The target is the N-glycosidase YbiA from Escherichia coli: MPVRAQRIQHVMQDTIINFYSTSDDYGDFSNFAAWPIKVDGKTWPTSEHYFQAQKFLDEKYREEIRRVSSPMVAARMGRDRSKPLRKNWESVKEQVMRKALRAKFEQHAELRALLLATAPAKLVEHTENDAYWGDGGHGKGKNRLGYLLMELREQLAIEK

The starting binder is a nanobody: EVQLVESGGGVVQPGGSLRLSCAASGFTFSKAHMYWYRQAAGIERELIASILKKGSAVYVDSVKGRFTISRDNSENTMYLQMNSLRAEDTGLYYCAALTKNEATYTIERYWGQGTLVTVSS

This is the structural model for those sequences.
Amino acid sequence: MPVRAQRIQHVMQDTIINFYSTSDDYGDFSNFAAWPIKVDGKTWPTSEHYFQAQKFLDEKYREEIRRVSSPMVAARMGRDRSKPLRKNWESVKEQVMRKALRAKFEQHAELRALLLATAPAKLVEHTENDAYWGDGGHGKGKNRLGYLLMELREQLAIEK
Amino acid sequence: EVQLVESGGGVVQPGGSLRLSCAASGFTFSKAHMYWYRQAAGIERELIASILKKGSAVYVDSVKGRFTISRDNSENTMYLQMNSLRAEDTGLYYCAALTKNEATYTIERYWGQGTLVTVSS
């Protein structure tokens, strides 16, 4: 029984859930999905708004990003290099993402339940548009969003 | 106007079964995630089951294996088949819908009025 249970669990760990489009069932894992989060005493329309705003120290620009309704606009504002980027952004960006994801999945019981139910599947942000956060479309990207979601999934399962 | 109308609640003995229905109108049902919540006396509503817009079903542990959520997009109706009912399943059962407002990029949550389920010996 233990050997069969471990083999069954290993096979299920090979199951892959690809996500990207908010039109799909697992599209709620995208930072673009319209699940507001409360972080640092403010409500952010999506985790994307929060993530992009944290690139900048200028509080006025952070507020401009928070106030736009579209996560596509927020993402474009986050790519604006006429604004000074936060010092050491590359070294802190995953911790910023962890904080956003924690808030998102703790604050919405629907998303928490969905994330927990995916265990033990591998979660992959499947997109040609991003090889760091996603898989790059070809599967060779770092998929850091997927791994942070799986990390959070394990944390939430233990705290259950 | 969004409307969610639950039906099918009632009194049943432990081990019995009930089937709840939620008739929906006022939004594009096939594009919405649908949910069942329940509320026992003196506690907050709790999510118990989800059925996502493309049909994926999610259950909390306390109902898994006993309850089955389903949807019929042609009738704009969600169902909850409840088997092996227990006293702790007693409560007011709410249908909920989550819709996306494309103009504002917001999620709007709508609730039905609830249908009472009583499991008593």

The site on YbiA spans an acidic stretch (Asp24, Asp25, Asp28), a nonpolar patch around Ala34, Trp35 and Pro71, and a helix bearing Glu110 and Leu114. Residues are numbered sequentially along each chain, not by an antibody scheme. All structures and rankings here are computed, and none has been checked by experiment. Each round is compared with the incumbent, the best design so far.

What does Y105L do in the nanobody's CDR3 loop? It ranks lower. Tyrosine lies against the target's Ser69, Ser70 and Pro71, while the smaller leucine reaches only Ser69.

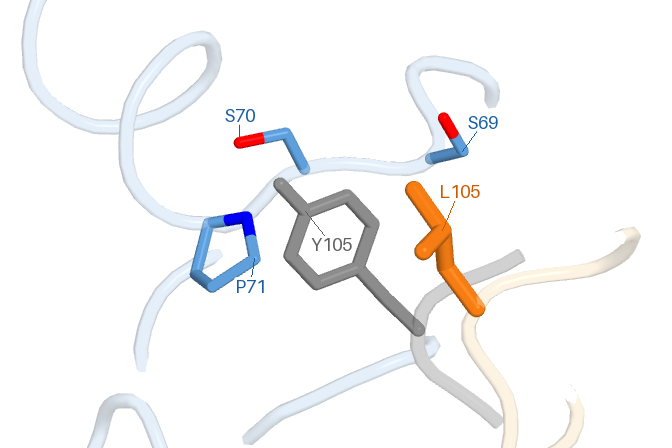
Y105L beside target Ser69, Ser70 and Pro71, with the old side chain gray, the new one orange and the target's residues blue. The close-ups each come from a single predicted structure, whose polar contacts are dashed; the text follows the consensus of the predictions, so the two can differ.

How about K54H in CDR2 together with Y105N? The pair ranks far lower, with no reliable placement on the target. It removes both the tyrosine ring and a lysine that forms a salt bridge with target Asp24, so either swap could be responsible.

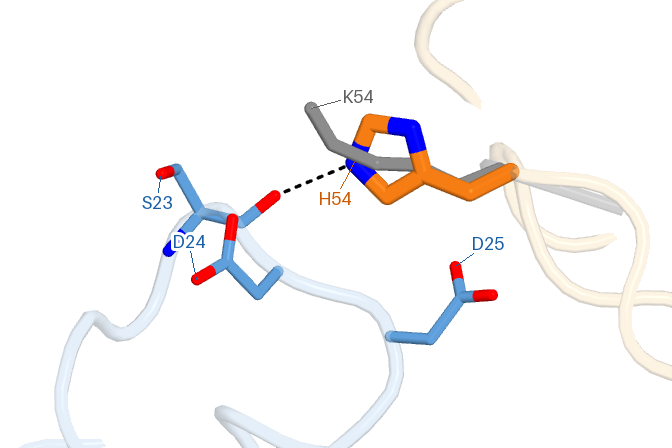
K54H with target Ser23, Asp24 and Asp25.

Can methionine take the tyrosine's place, as Y105M? This ranks lower. The flexible chain touches target Ala34, Ser69 and Pro71, but may substitute poorly for a flat ring. Binder Lys53 also loses its hydrogen bonds to the target.

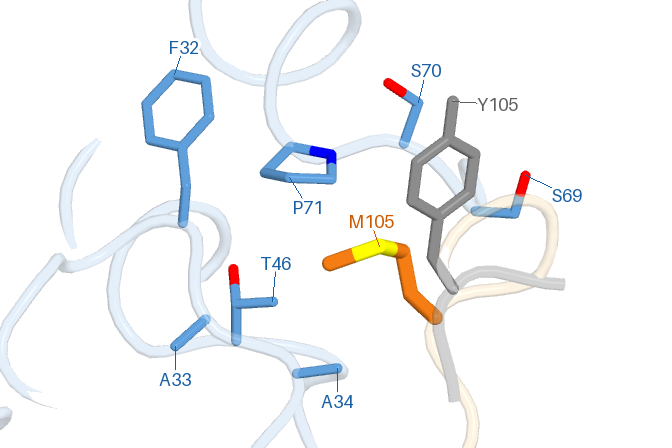
Y105M among target residues including Ala34, Ser69 and Pro71.

What happens with K53T and R109K? The design ranks higher and becomes the incumbent. Binder Thr53 gives up lysine's contacts with target Thr22, Ser23 and Asp24, but adds a side-chain hydrogen bond to Asp25, a natural job for a hydroxyl. Binder Lys109 keeps arginine's salt bridge to target Glu110.

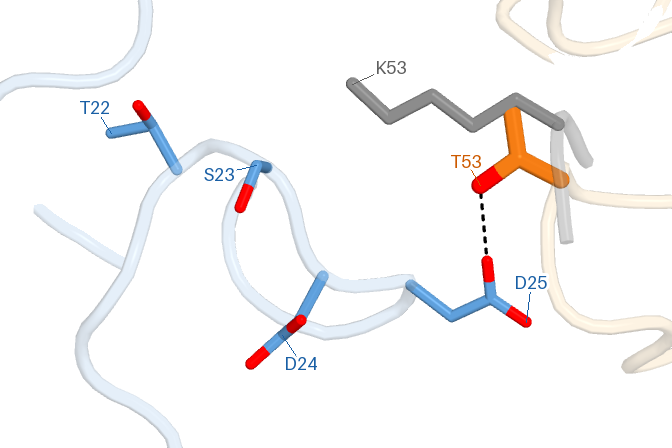
K53T alongside target Thr22 through Asp25.

Where do A57E and Y105Q land? They rank far lower. Binder position 57 makes no steady contact either way, while glutamine abandons the tyrosine's packing and only grazes target Ala34. The missing ring is the likelier cause, though binder Lys100 also loses its salt bridge to target Asp28.

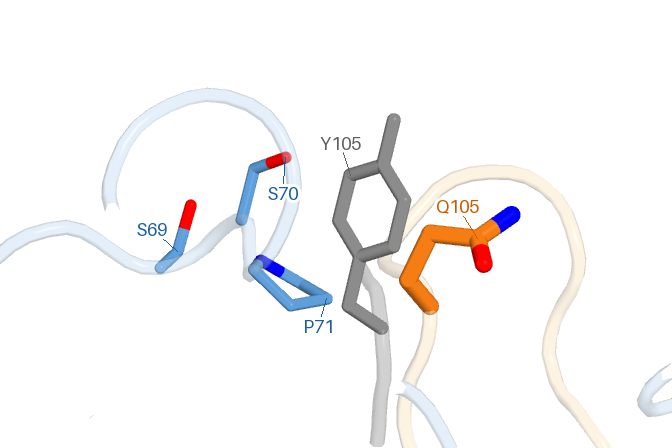
Y105Q near target Ser69, Ser70 and Pro71.

And H33Y in CDR1, paired with Y105S? This round ranks lower. Binder Tyr33 preserves histidine's hydrogen bond to target Asp28 and adds packing there, but little Ser105 merely skims the surface that the ring covered.

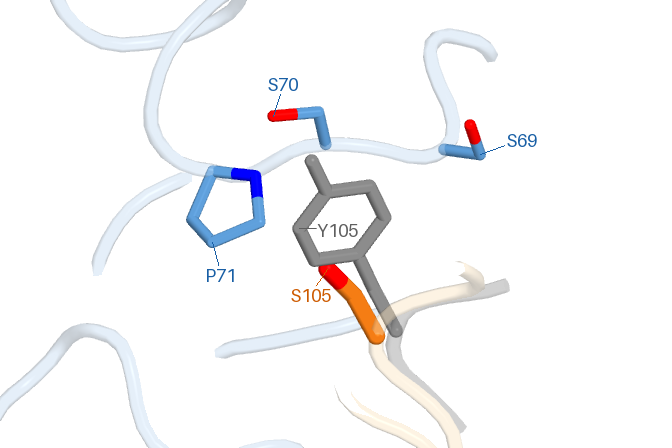
Y105S with target Ser69, Ser70 and Pro71.

What comes of A57S with V58W? The ranking hardly moves, so the incumbent stays. Valine rests on the target helix at Ala113, Leu114 and Ala117. Tryptophan, despite its bulk, misses Leu114, and the new serine only brushes Ala117.

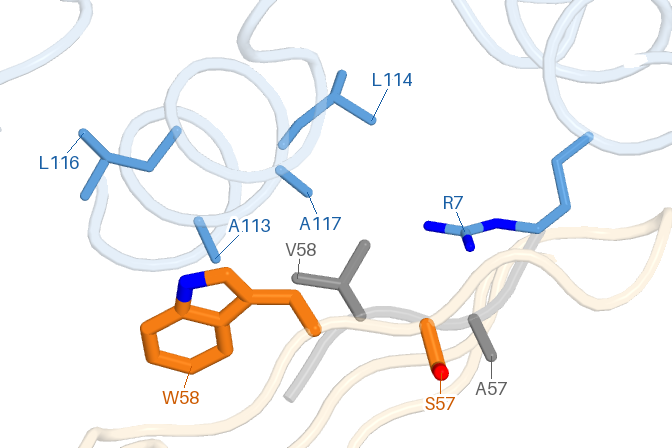
V58W and A57S by target Ala113, Leu114 and Ala117.

How do H33L and T104N fare? They rank far lower, and no dependable pose emerges. Leucine cannot supply histidine's hydrogen bond to target Asp28, whereas binder Thr104 had scarcely any contact to lose. That points to H33L without isolating it.

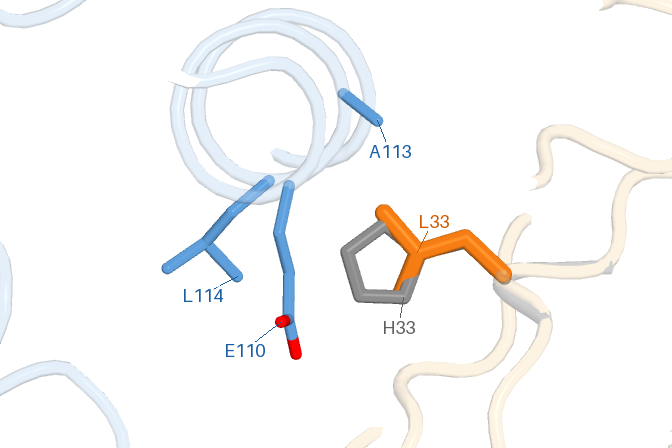
H33L, with the old binder overlaid on the new pose, near target Glu110, Ala113 and Leu114.

What if T53K alone restores the original lysine? It ranks lower. Lysine reaches the target backbone at Thr22 and Ser23 but forfeits the hydroxyl's bond to Asp25. This suggests that threonine contributed to the earlier gain.

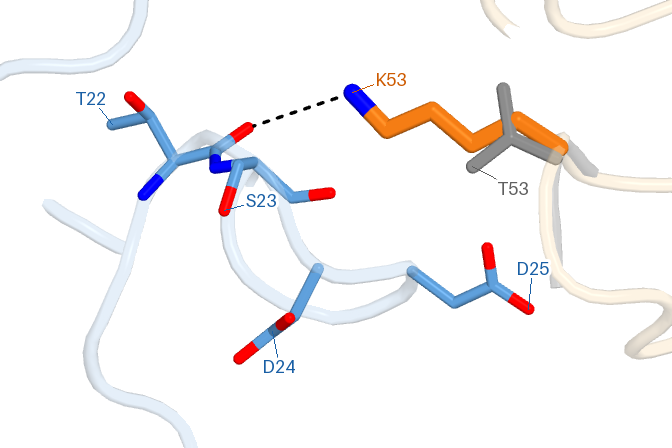
T53K beside target Thr22 through Asp25.

Do K54S and S56T shift the ranking? It stays about level, and neither is kept. Binder Ser54 trades the salt bridge with target Asp24 for a hydrogen bond to Asp25. Meanwhile binder Thr56 loses the bonds to Asp25 that serine made.

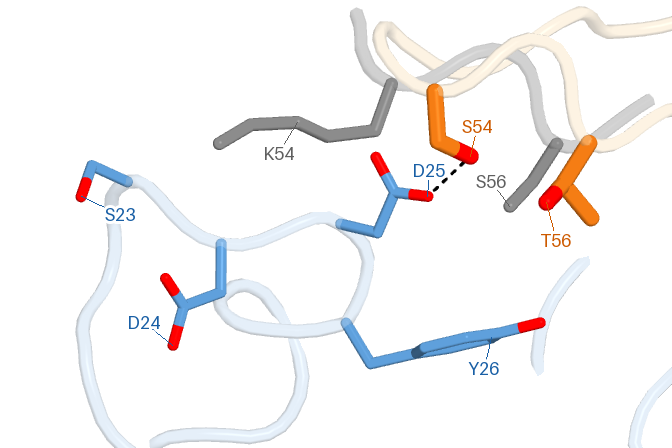
K54S and S56T with target Ser23 through Tyr26.

What about the leucine swaps K54L and I107L? They roughly tie with the incumbent, which stays. Binder Leu54 loses the salt bridge but lies against target Asp24 and Asp25 with its backbone hydrogen bond intact, so the positive charge seems dispensable. Binder Leu107 covers target Ala34 and Trp35, as isoleucine does.

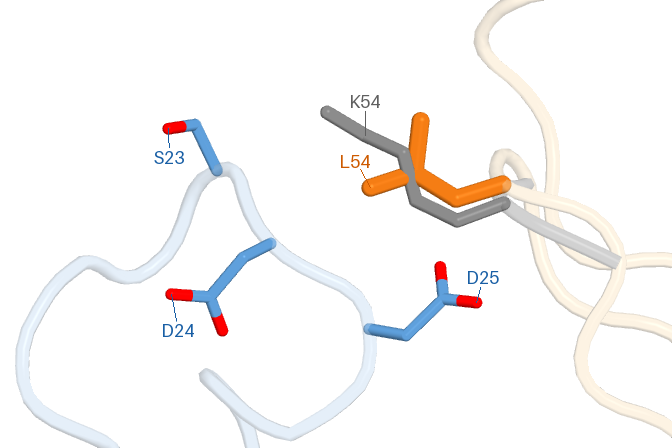
K54L next to target Ser23, Asp24 and Asp25.

How does the design respond to K100Q with Y105T? It ranks far lower. Glutamine settles on target Ala34, giving up lysine's links to Thr22 and Asp28. Threonine bonds to the backbone of target Ser69 but lacks the ring's packing. Either loss may matter.

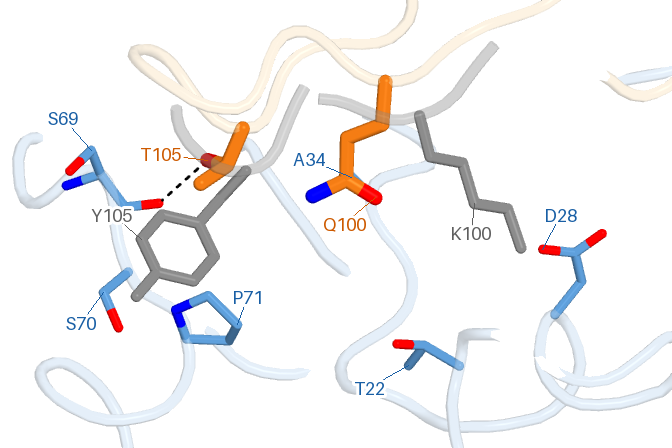
Y105T and K100Q among target Thr22, Asp28, Ala34 and Ser69 through Pro71.

What does S56T do by itself? It ranks higher and joins the incumbent. This time threonine keeps serine's backbone and side-chain hydrogen bonds to target Asp25 and also packs against it, plausibly thanks to its extra methyl group. Those bonds are absent alongside K54S, so the swap's value appears to depend on its neighbors.

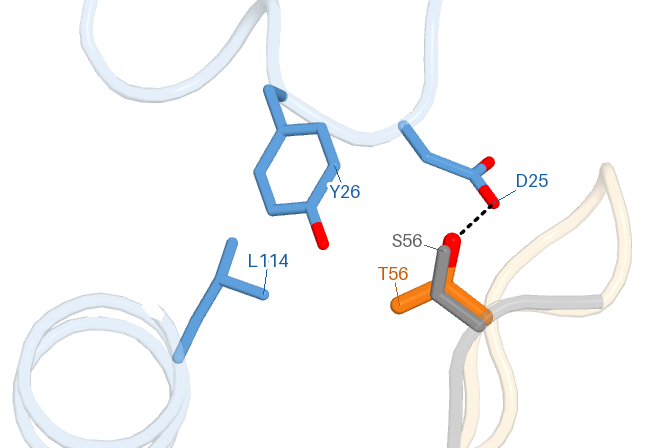
S56T with target Asp25, Tyr26 and Leu114.

Where does L52K plus I107M place? It ranks lower. Binder Lys52 gains a salt bridge to target Asp28 but leaves Leu114, and binder His33 loses its own bond to Asp28. Methionine keeps isoleucine's contacts with target Ala34 and Trp35 but drops Pro36. The new charge pair apparently cannot repay these losses.

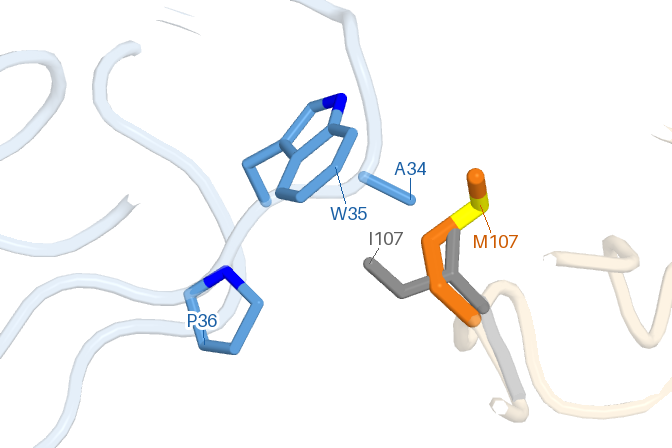
I107M against target Ala34, Trp35 and Pro36.

What happens when T53K comes with I107L? The design ranks about the same and is set aside. Lysine again lacks the side-chain bond to target Asp25, and leucine misses Pro36. Binder Tyr105 gains contacts with target Phe32 and Ala34, which may compensate.

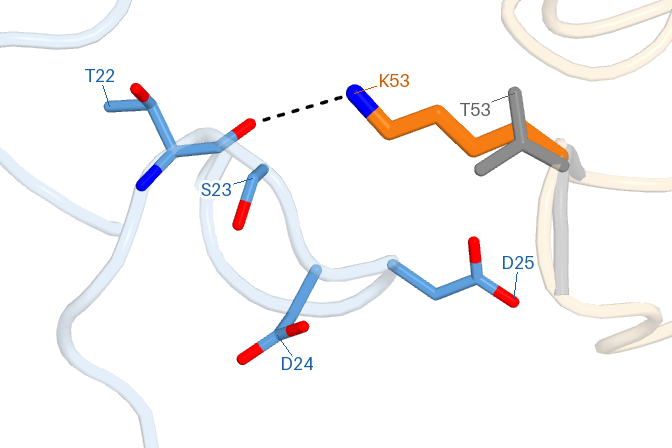
T53K near target Thr22 through Asp25.

How do H33K and K100L work together? The pair ranks higher, and both swaps carry forward. Binder Lys33 turns histidine's hydrogen bond with target Asp28 into a salt bridge, taking over that role from binder Lys100, whose replacement only grazes target Ala34. Binder Tyr105 also shifts from target Ser69 and Ser70 toward Phe32 and Ala34. The charge may be better placed in CDR1, but neither swap is tested alone.

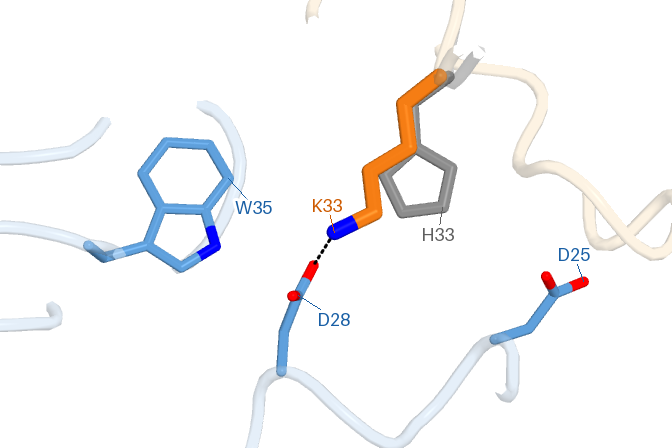
H33K with target Asp25, Asp28 and Trp35.

What does a larger side chain do in L98W? The rank is essentially unchanged, so leucine stays. Tryptophan keeps the contact with target Trp35 and extends to Glu110, with no evident benefit.

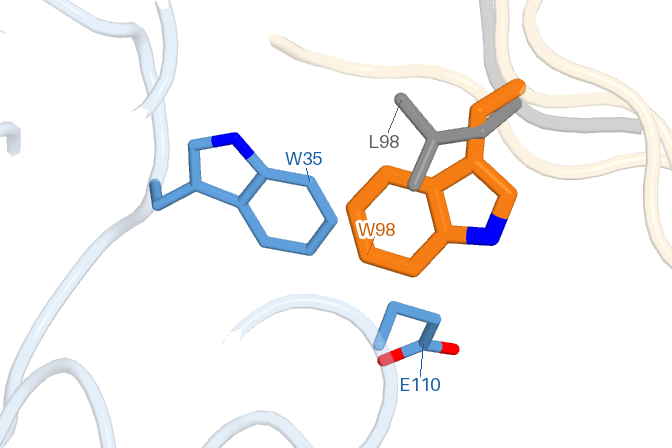
L98W beside target Trp35 and Glu110.

Can an amide serve in place of the hydroxyl, as T56N? It ranks lower. Asparagine loses threonine's hydrogen bonds and packing at target Asp25, retaining only a faint touch on Tyr26. Binder Lys54 and Gly55 lose contacts too, suggesting that the surrounding turn is disturbed.

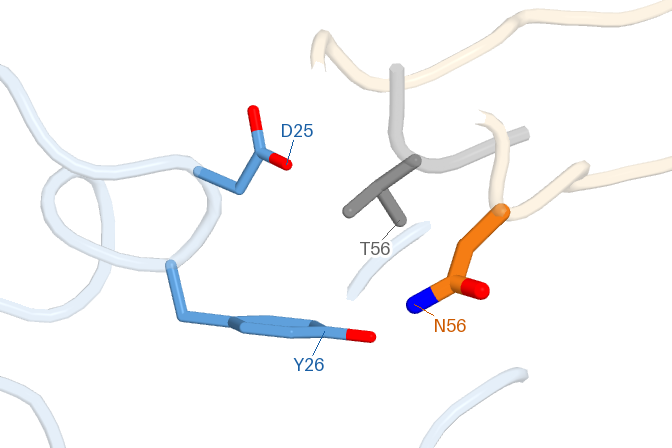
T56N by target Asp25 and Tyr26.

What does reversing a charge with K54E do? The design ranks far lower and has no trustworthy pose. Lysine pairs with target Asp24 and rests on Asp25, so glutamate probably meets repulsion from both. The neutral serine and leucine tolerated earlier would face none.

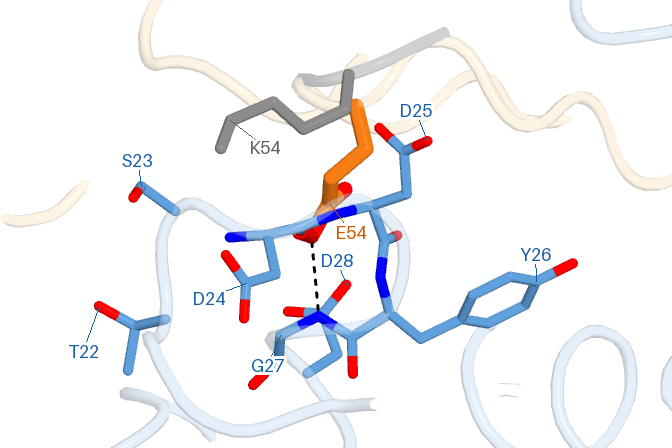
K54E, with the old binder overlaid on the new pose, beside target Thr22 through Asp28.

The best design overall carries H33K, K53T, S56T, K100L and R109K, has a confidently predicted interface, and ranks far higher than the start: EVQLVESGGGVVQPGGSLRLSCAASGFTFSKAKMYWYRQAAGIERELIASILTKGTAVYVDSVKGRFTISRDNSENTMYLQMNSLRAEDTGLYYCAALTLNEATYTIEKYWGQGTLVTVSS

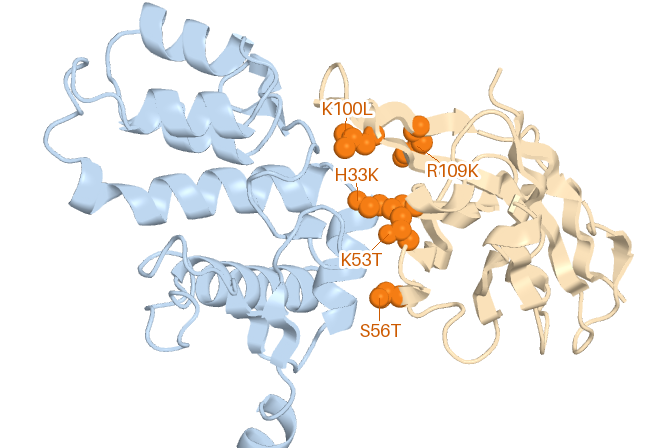
The final complex, with the target pale blue, the binder pale orange and the side chains that differ from the start as orange spheres.

The predictions favor a binder that meets YbiA's acids with positive charges and small hydrogen-bond donors. Binder Lys33, Lys54 and Lys109 pair with target Asp28, Asp24 and Glu110 respectively, and binder Tyr35 and Tyr37 also engage that glutamate. The binder's turn from Thr53 to Thr56 holds target Asp25 through its backbone and threonine hydroxyls.

Nonpolar side chains complete the modelled interface: binder Leu52 and Val58 on target Leu114, binder Leu98 and Ile107 on target Trp35, and binder Tyr105 on target Ala34 and Pro71. Extra bulk at binder position 58 or 98 brings no clear gain. The changes to avoid are an acid at 54, asparagine at 56, possibly leucine at 33 or lysine at 52, and replacing Tyr105, since every variant without it ranks lower.